Engineer: The target is a MoaD/ThiS family protein from Pseudomonadota: MSGTIELRAFMGLTDVFKERQWTNPTFFPLDQEVTGAELMAQLDIPMARVEVIFINRLAIAADDAVIQPGDRVALVPPGVPGPHRYLLGFKNRKD

The starting minibinder is: QNPSGGELTPEELARRALRIIREILRKPNRTEDDRASIAWLRRFARELVEMFPSEELIRLMRQ

The two are predicted to dock like this:
């Protein structure tokens, strides 16, 4: 039914939306399943600028994300380095 | 399976962020990395409430 996703940005990623004159949230065309990398390529946003993607209120690493048409998506930039990031569960414990 | 391996909802992430902030604030001498972490975590938690409002999340941020 929906050929779009609802797309939101956290923190400094809102500057990308502002530059494009997008509201936050905005609706972005998507008519088939994509990976996080494929979505970022369609958005023309480097993967290095997104660490975590929320999909329908569930956070997942951008590298592991799979997005469907109709999903509610939020992009989260990388945080500051340090052990506290692992306690949030965004990344596996370092190497 | 790690207890932290459950679903990463906005409420769970806010609880973790607040817990980490409290742990850092107990340190007698905080580093610049500690201060940056607190600032980031506070902003992240605030934006979670703005983007995913819920009764539980609003209650957590009032504590």
């Amino acid at each position: 039914m929906s050929g779009t996703i609802e797309l939101r940005a956290f923190m400094g990623l809102t500057d990308v939306f502002k530059e494009r004159q997008w509201t936050n949230p905005t609706f972005f065309p998507l008519d088939q399943e994509v990976t996080g990398a494929e979505l970022m390529a369609q958005l023309d946003i480097p993967m290095a600028r997104v660490e975590v993607i929320f999909i329908n209120r569930l956070a997942i690493a951008a590298d592991d994300a799979v997005i469907q048409p109709g999903d509610r998506v939020a992009l989260v930039p990388p945080g500051v380095p340090g052990p506290h990031r692992y306690l949030l569960g965004f990344k596996n414990r370092k190497d | 399976q790690n207890p932290s391996g459950g679903e990463l909802t906005p409420e769970e992430l806010a609880r973790r962020a607040l817990r980490i902030i409290r742990e850092i604030l107990r340190k007698p001498n905080r580093t610049e990395d500690d201060r940056a972490s607190i600032a980031w975590l506070r902003r992240f938690a605030r934006e979670l409430v703005e983007m995913f409002p819920s009764e539980e999340l609003i209650r957590l941020m009032r504590q």

Analyst: Every structure here, and every gain, loss or tie in binding, is a computational estimate rather than a measurement.

Engineer: If we swap G to D at position 5 and F to M at 52, does the binder hold on any differently?

Analyst: Yes, it is predicted to hold on better, and becomes the template. Binder position 5 makes no lasting contact either way. In the binder's loop, flexible M52 keeps the phenylalanine's contacts with target F10 and F54, and trades packing against target R57 for a backbone hydrogen bond. That may help, though neither substitution is tested alone.

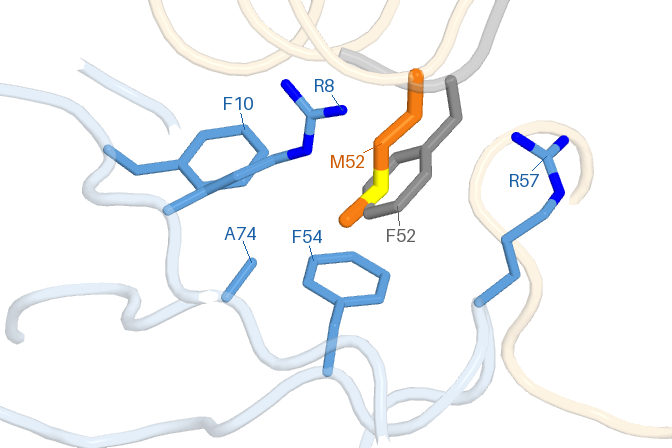
F to M at 52 near target F10, F54 and R57, with the old side chain gray, the new one orange and target residues blue. Here and below, any dashes link polar atoms that lie close in one sampled model; the text counts only contacts that most of the models share.

Engineer: Would ordering L to F at 13 and W to Y at 40 give me a better binder?

Analyst: Yes, a better one by prediction, and both substitutions enter the template. In the binder's first helix, the larger F13 adds target A59 to the leucine's partners, F54, L88 and F90. In its second helix, Y40 leaves target V76, keeps M11, G79 and V80, and gains P78, F90 and a hydrogen bond to the P77 backbone. Either could account for the gain.

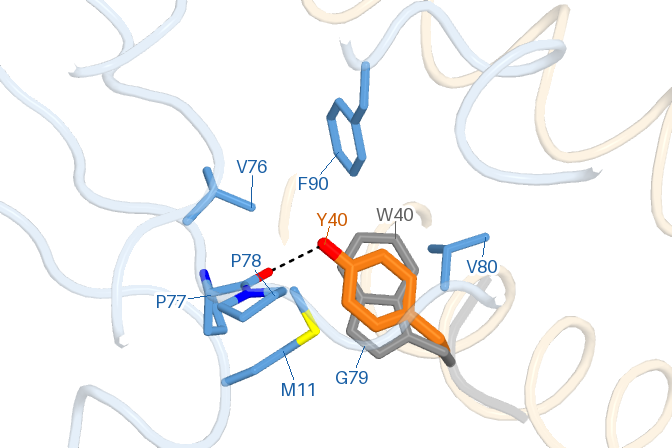
W to Y at 40 beside target M11, P77, P78 and F90.

Engineer: Following D to E at 33 and L to Q at 48, how does binding compare with the template?

Analyst: It is predicted to be far worse, with no reliable bound arrangement to inspect. In the template's second helix, D33 rests against target P81, and L48 against target F10 and F54. Polar glutamine plausibly suits those rings poorly, but the change at 33 may matter too.

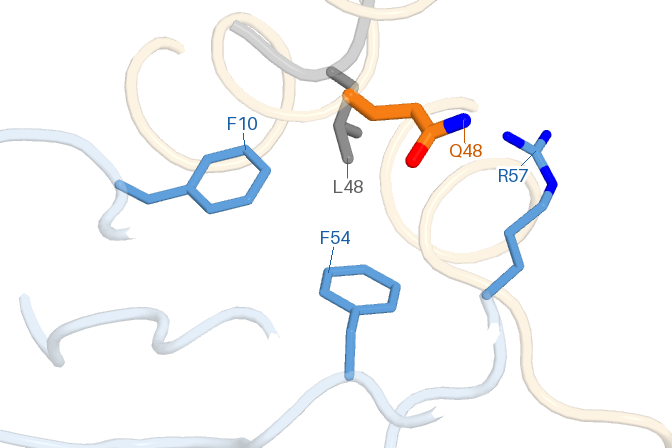
L to Q at 48, laid onto the template's pose, near target F10, F54 and R57.

Engineer: Would L to G at 8 and E to D at 47 make the binder better?

Analyst: Probably not; predicted binding looks unchanged, so the template stays. Binder loop position 8 loses target G89 but keeps its backbone hydrogen bond with A59, which needs no side chain. The shorter binder D47 stops packing against target M11, yet still bonds to its backbone and touches F10.

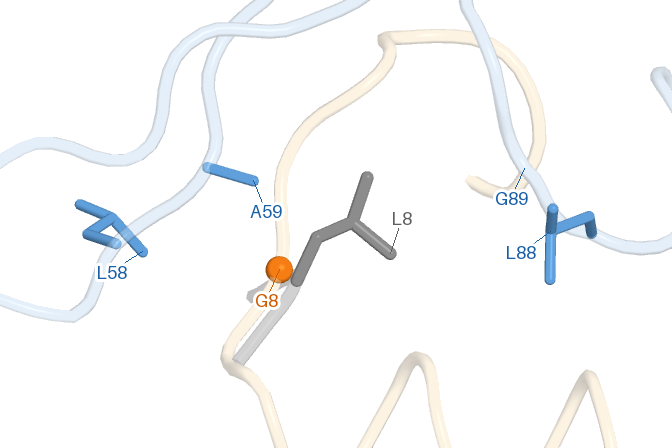
L to G at 8 near target A59 and G89.

Engineer: With D to Q at 33 and E to M at 47, does the hold change?

Analyst: Yes, the modelled hold is far weaker. Binder Q33 leaves target P81 and only grazes G82 and P83. Binder M47 still lies against target F10 and M11 but, lacking a carboxylate, loses the hydrogen bond to M11's backbone. Binder R16 and S37 also lose bonds, to target L88 and H84, so the damage looks widespread.

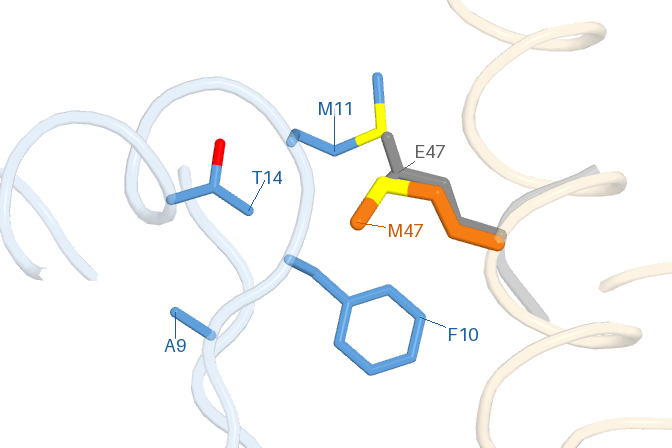
E to M at 47 beside target F10 and M11.

Engineer: Would ordering D to I at 33 and M to F at 52 get me a better binder?

Analyst: No, a far worse one is expected. Binder I33 hardly reaches target P81, and nearby binder A36 and S37 lose target P81 and H84 respectively. Binder F52 shifts off target F10 toward N56 and A74. This undoes an earlier substitution while also disturbing position 33, so the cause is ambiguous.

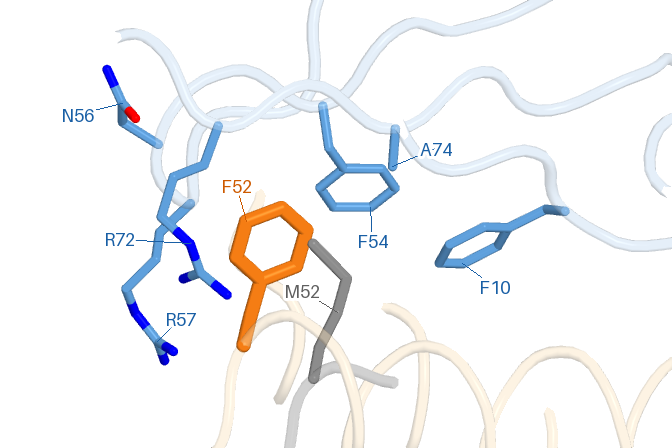
M to F at 52 among target F10, F54, N56, R57 and A74.

Engineer: After E to D at 11 and F to A at 13, how does it compare?

Analyst: It is predicted to bind worse than the template. Binder D11 preserves the salt bridge with target R57, whereas binder A13 only brushes target F54 and L88 and loses A59 and F90. Removing the ring from this hydrophobic patch is the likelier cause.

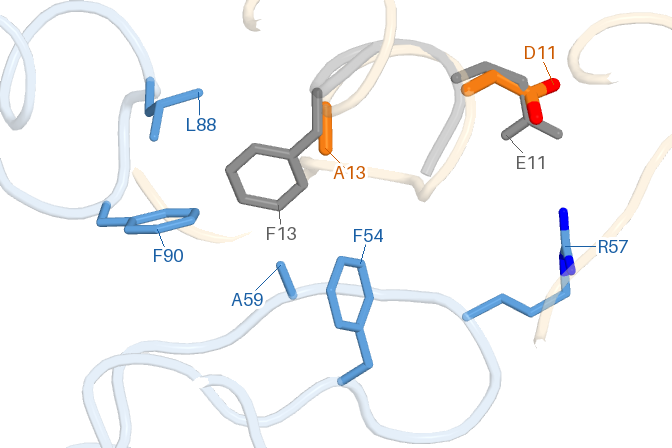
F to A at 13 and E to D at 11 near target F54, R57, L88 and F90.

Engineer: Would R to A at 43 and M to I at 52 improve it?

Analyst: Probably not; the prediction is worse. Binder A43 still touches target M11, as the arginine does. Binder I52 loses target F10 and F54 and the backbone bond to R57. Its branched side chain may fit less readily than methionine's, although both are hydrophobic.

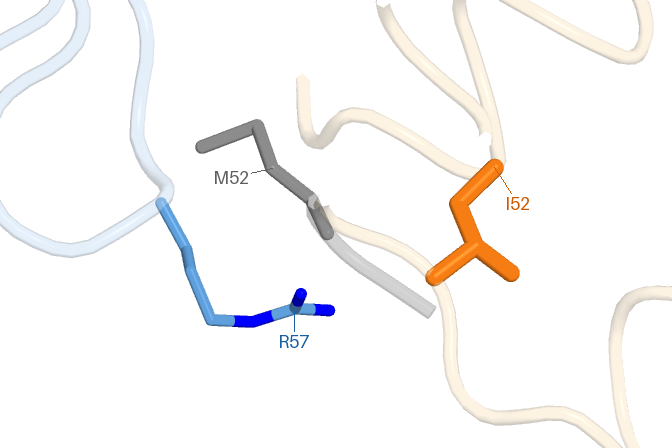
M to I at 52 near target R57, with the old binder laid onto the new pose.

Engineer: If we swap Y to F at 40 and F to L at 44, does it hold differently?

Analyst: Yes, it loses much of its predicted hold. Without the hydroxyl, binder F40 has no hydrogen bond to target P77, and it also leaves F90. On the same helix, the smaller L44 keeps target F10, M11 and V76 but misses F54 and L88. Both losses could contribute.

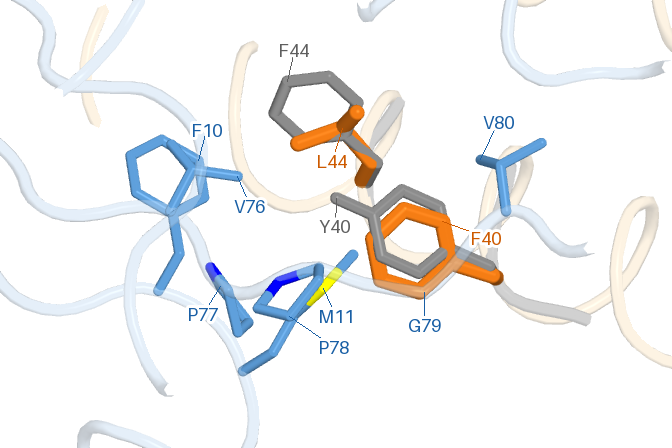
Y to F at 40 and F to L at 44 near target F10, M11, V76 and P77.

Engineer: Is F to M at 44 with S to E at 54 a better binder to order?

Analyst: No, it is computed to be far worse. Binder M44, like leucine, misses target F54 and L88, suggesting that phenylalanine's ring is what spans this site. The binder's loop position 54 loses only a faint contact with target R57, whose salt bridge moves from binder E11 to E56.

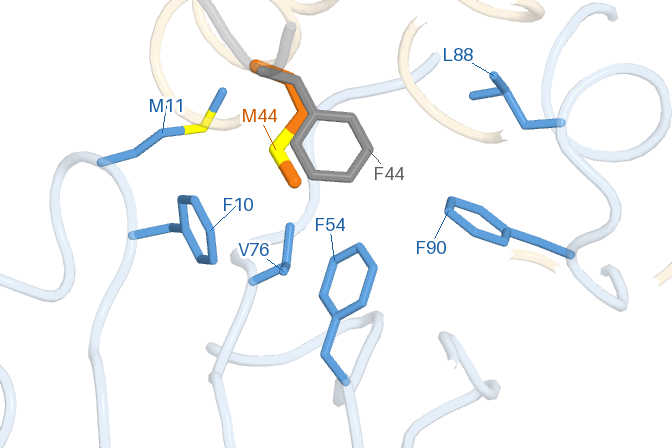
F to M at 44 among target F10, M11, F54, V76 and L88.

Engineer: Following F to Y at 13 and M to I at 51, where does binding stand?

Analyst: It is predicted to be comparable, and the template is kept. Binder Y13 touches the same target residues as phenylalanine, so the hydroxyl seems tolerated here. Late in the binder's second helix, I51 retains target R8 and F10 and adds a backbone hydrogen bond to R8, without evident benefit.

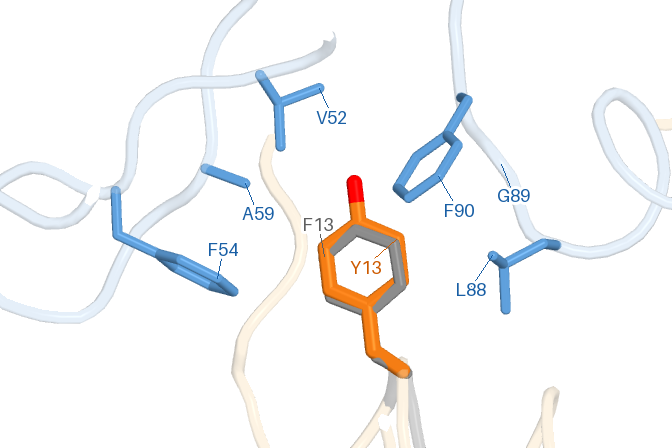
F to Y at 13 beside target F54, A59, L88 and F90.

Engineer: Would P to W at 10 and D to I at 33 make it better?

Analyst: Probably not; it looks far worse in the model. In the binder's first helix, W10 keeps proline's partners, target F54 and R57, and adds a backbone bond with R57. Binder I33 still meets target P81. However, binder M52 loses target F10, F54 and R57, perhaps displaced by the bulky tryptophan, though I33 also features in an earlier large drop.

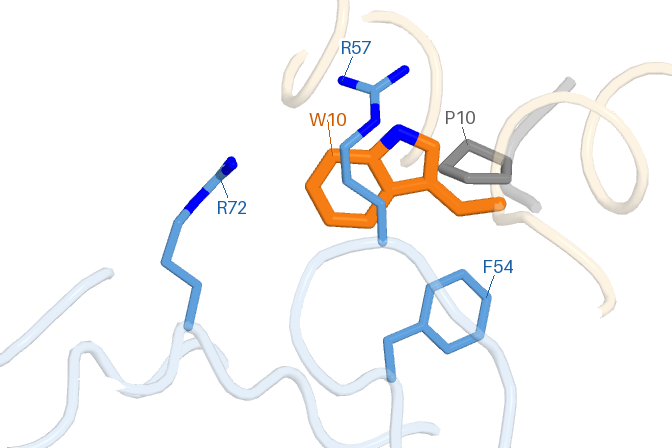
P to W at 10 near target F54 and R57.

Engineer: Do S to P at 4 and M to L at 51 alter the hold?

Analyst: Not really; the predicted hold is about the same, so neither is adopted. Binder loop position 4 has no stable contact before or after. Binder L51 stays against target F10 and exchanges packing against R8 for a backbone hydrogen bond. Position 51 appears to accept several aliphatic shapes.

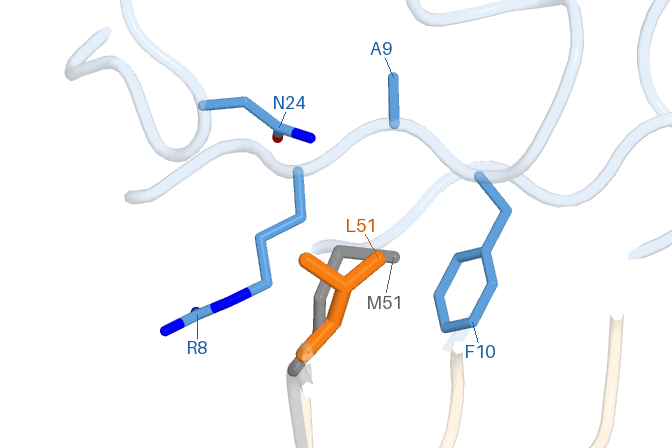
M to L at 51 beside target R8 and F10.

Engineer: Would ordering E to D at 7 and D to F at 34 give me something better?

Analyst: No, something predicted to be far worse. Binder loop residue D7 keeps target L58. In the second helix, F34 leans on target H84, which the aspartate only skims, but binder D33 and A36 lose target P81, and binder S37 loses its bond to H84. The ring may unsettle this end of the helix.

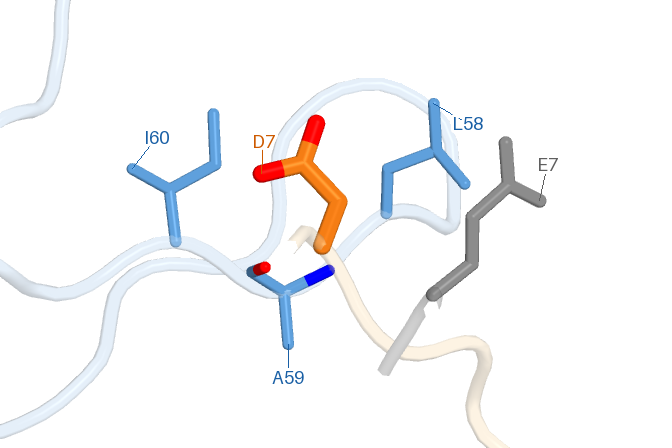
E to D at 7 near target L58, A59 and I60.

Engineer: With L to F at 48 and M to D at 52, how does it compare?

Analyst: Modelled binding is far worse. Binder F48 keeps leucine's partners, target F10 and F54. Binder D52 abandons those rings and forms salt bridges with target R57 and R72. The charge pairs may not repay the lost hydrophobic cover, although the extra bulk at 48 could also hurt.

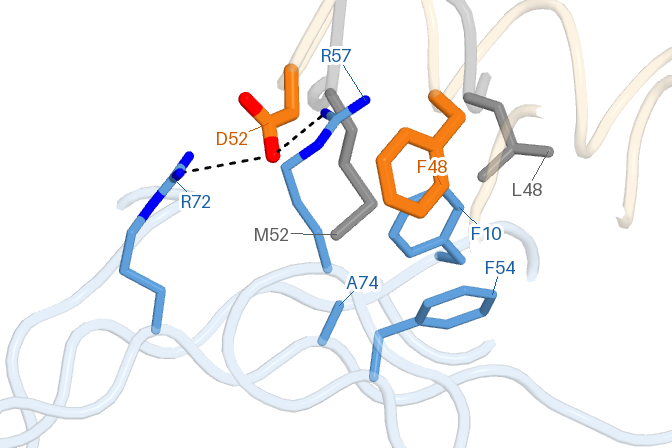
M to D at 52 and L to F at 48 near target F10, F54, R57 and R72.

Engineer: Would F to W at 13 and D to L at 34 help?

Analyst: Probably not; the estimate is far worse. Binder W13 keeps target L88 but loses F54, A59 and F90, suggesting it is too large to settle in. Binder L34 remains marginal to target H84, yet binder D33 and A36 again lose target P81, so either substitution could be responsible.

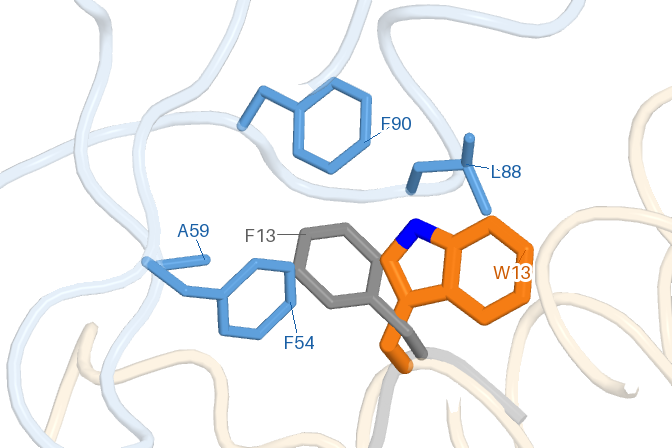
F to W at 13 near target F54, A59, L88 and F90.

Engineer: If we swap R to Y at 43 and F to W at 44, is the hold different?

Analyst: Yes, it is predicted to be much weaker. Binder Y43 keeps target M11. Binder W44 gains target V80 and F90 but gives up F54 and L88, just as leucine and methionine do. Shape seems to matter here more than size alone.

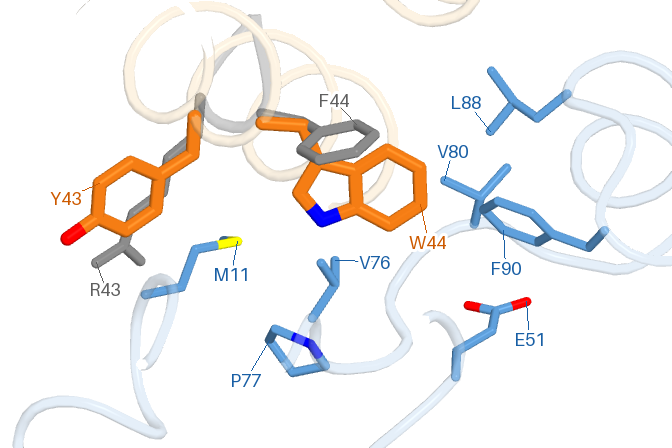
F to W at 44 and R to Y at 43 near target M11, V76, V80, L88 and F90.

Engineer: Would ordering F to Y at 13 with L to I at 41 give a better binder?

Analyst: No, the prediction is far worse. In the binder's second helix, I41 loses leucine's contact with target L88 and scarcely reaches V80. Binder Y13 now keeps only target L88 and F90. Since Y13 is tolerated in an earlier round, suspicion falls on isoleucine, which branches closer to the backbone.

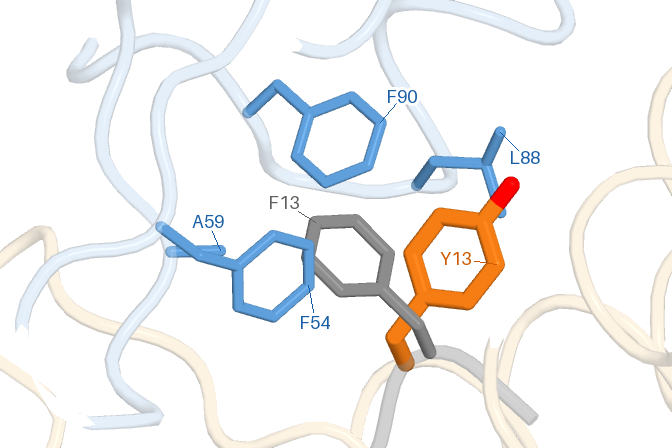
F to Y at 13 near target F54, A59, L88 and F90.

Engineer: Which design comes out best overall?

Analyst: The template from round two, carrying D5, F13, Y40 and M52. It is predicted to bind far better than the start, with a confidently modelled interface: QNPSDGELTPEEFARRALRIIREILRKPNRTEDDRASIAYLRRFARELVEMMPSEELIRLMRQ

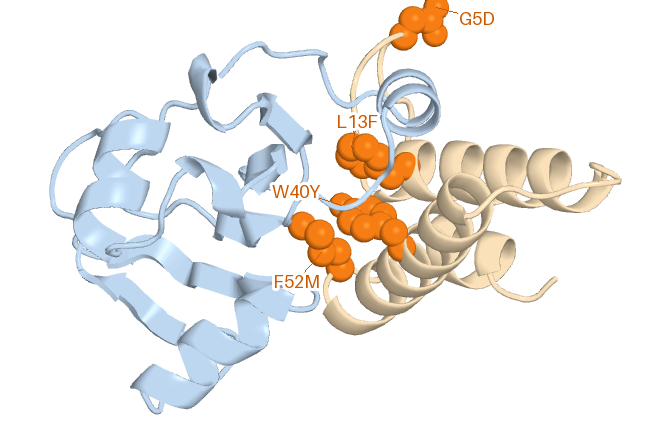
The final complex, with the target pale blue, the binder pale orange and side chains that differ from the start as orange spheres.

Engineer: What does this target want from a binder?

Analyst: The predictions favor well-fitted hydrophobic cover of target F10, M11, F54, L88 and F90. In the binder, that means phenylalanine at 13 (sometimes tyrosine), phenylalanine at 44, leucine at 41 and 48, and methionine at 52. They also favor hydrogen bonds to the target's backbone: tyrosine at 40 for P77, an acidic residue at 47 for M11, and R16 for L88. Binder E11 pairs with target R57, while binder positions 8 and 51 look more forgiving.

The predictions argue against tryptophan at binder positions 10, 13 or 44, alanine at 13, and polar side chains at 48 or 52. They also favor leaving binder D33 and D34, near target P81 and H84, alone, since every variant altering either fares far worse. All substitutions come in pairs, so each single-position preference remains an inference.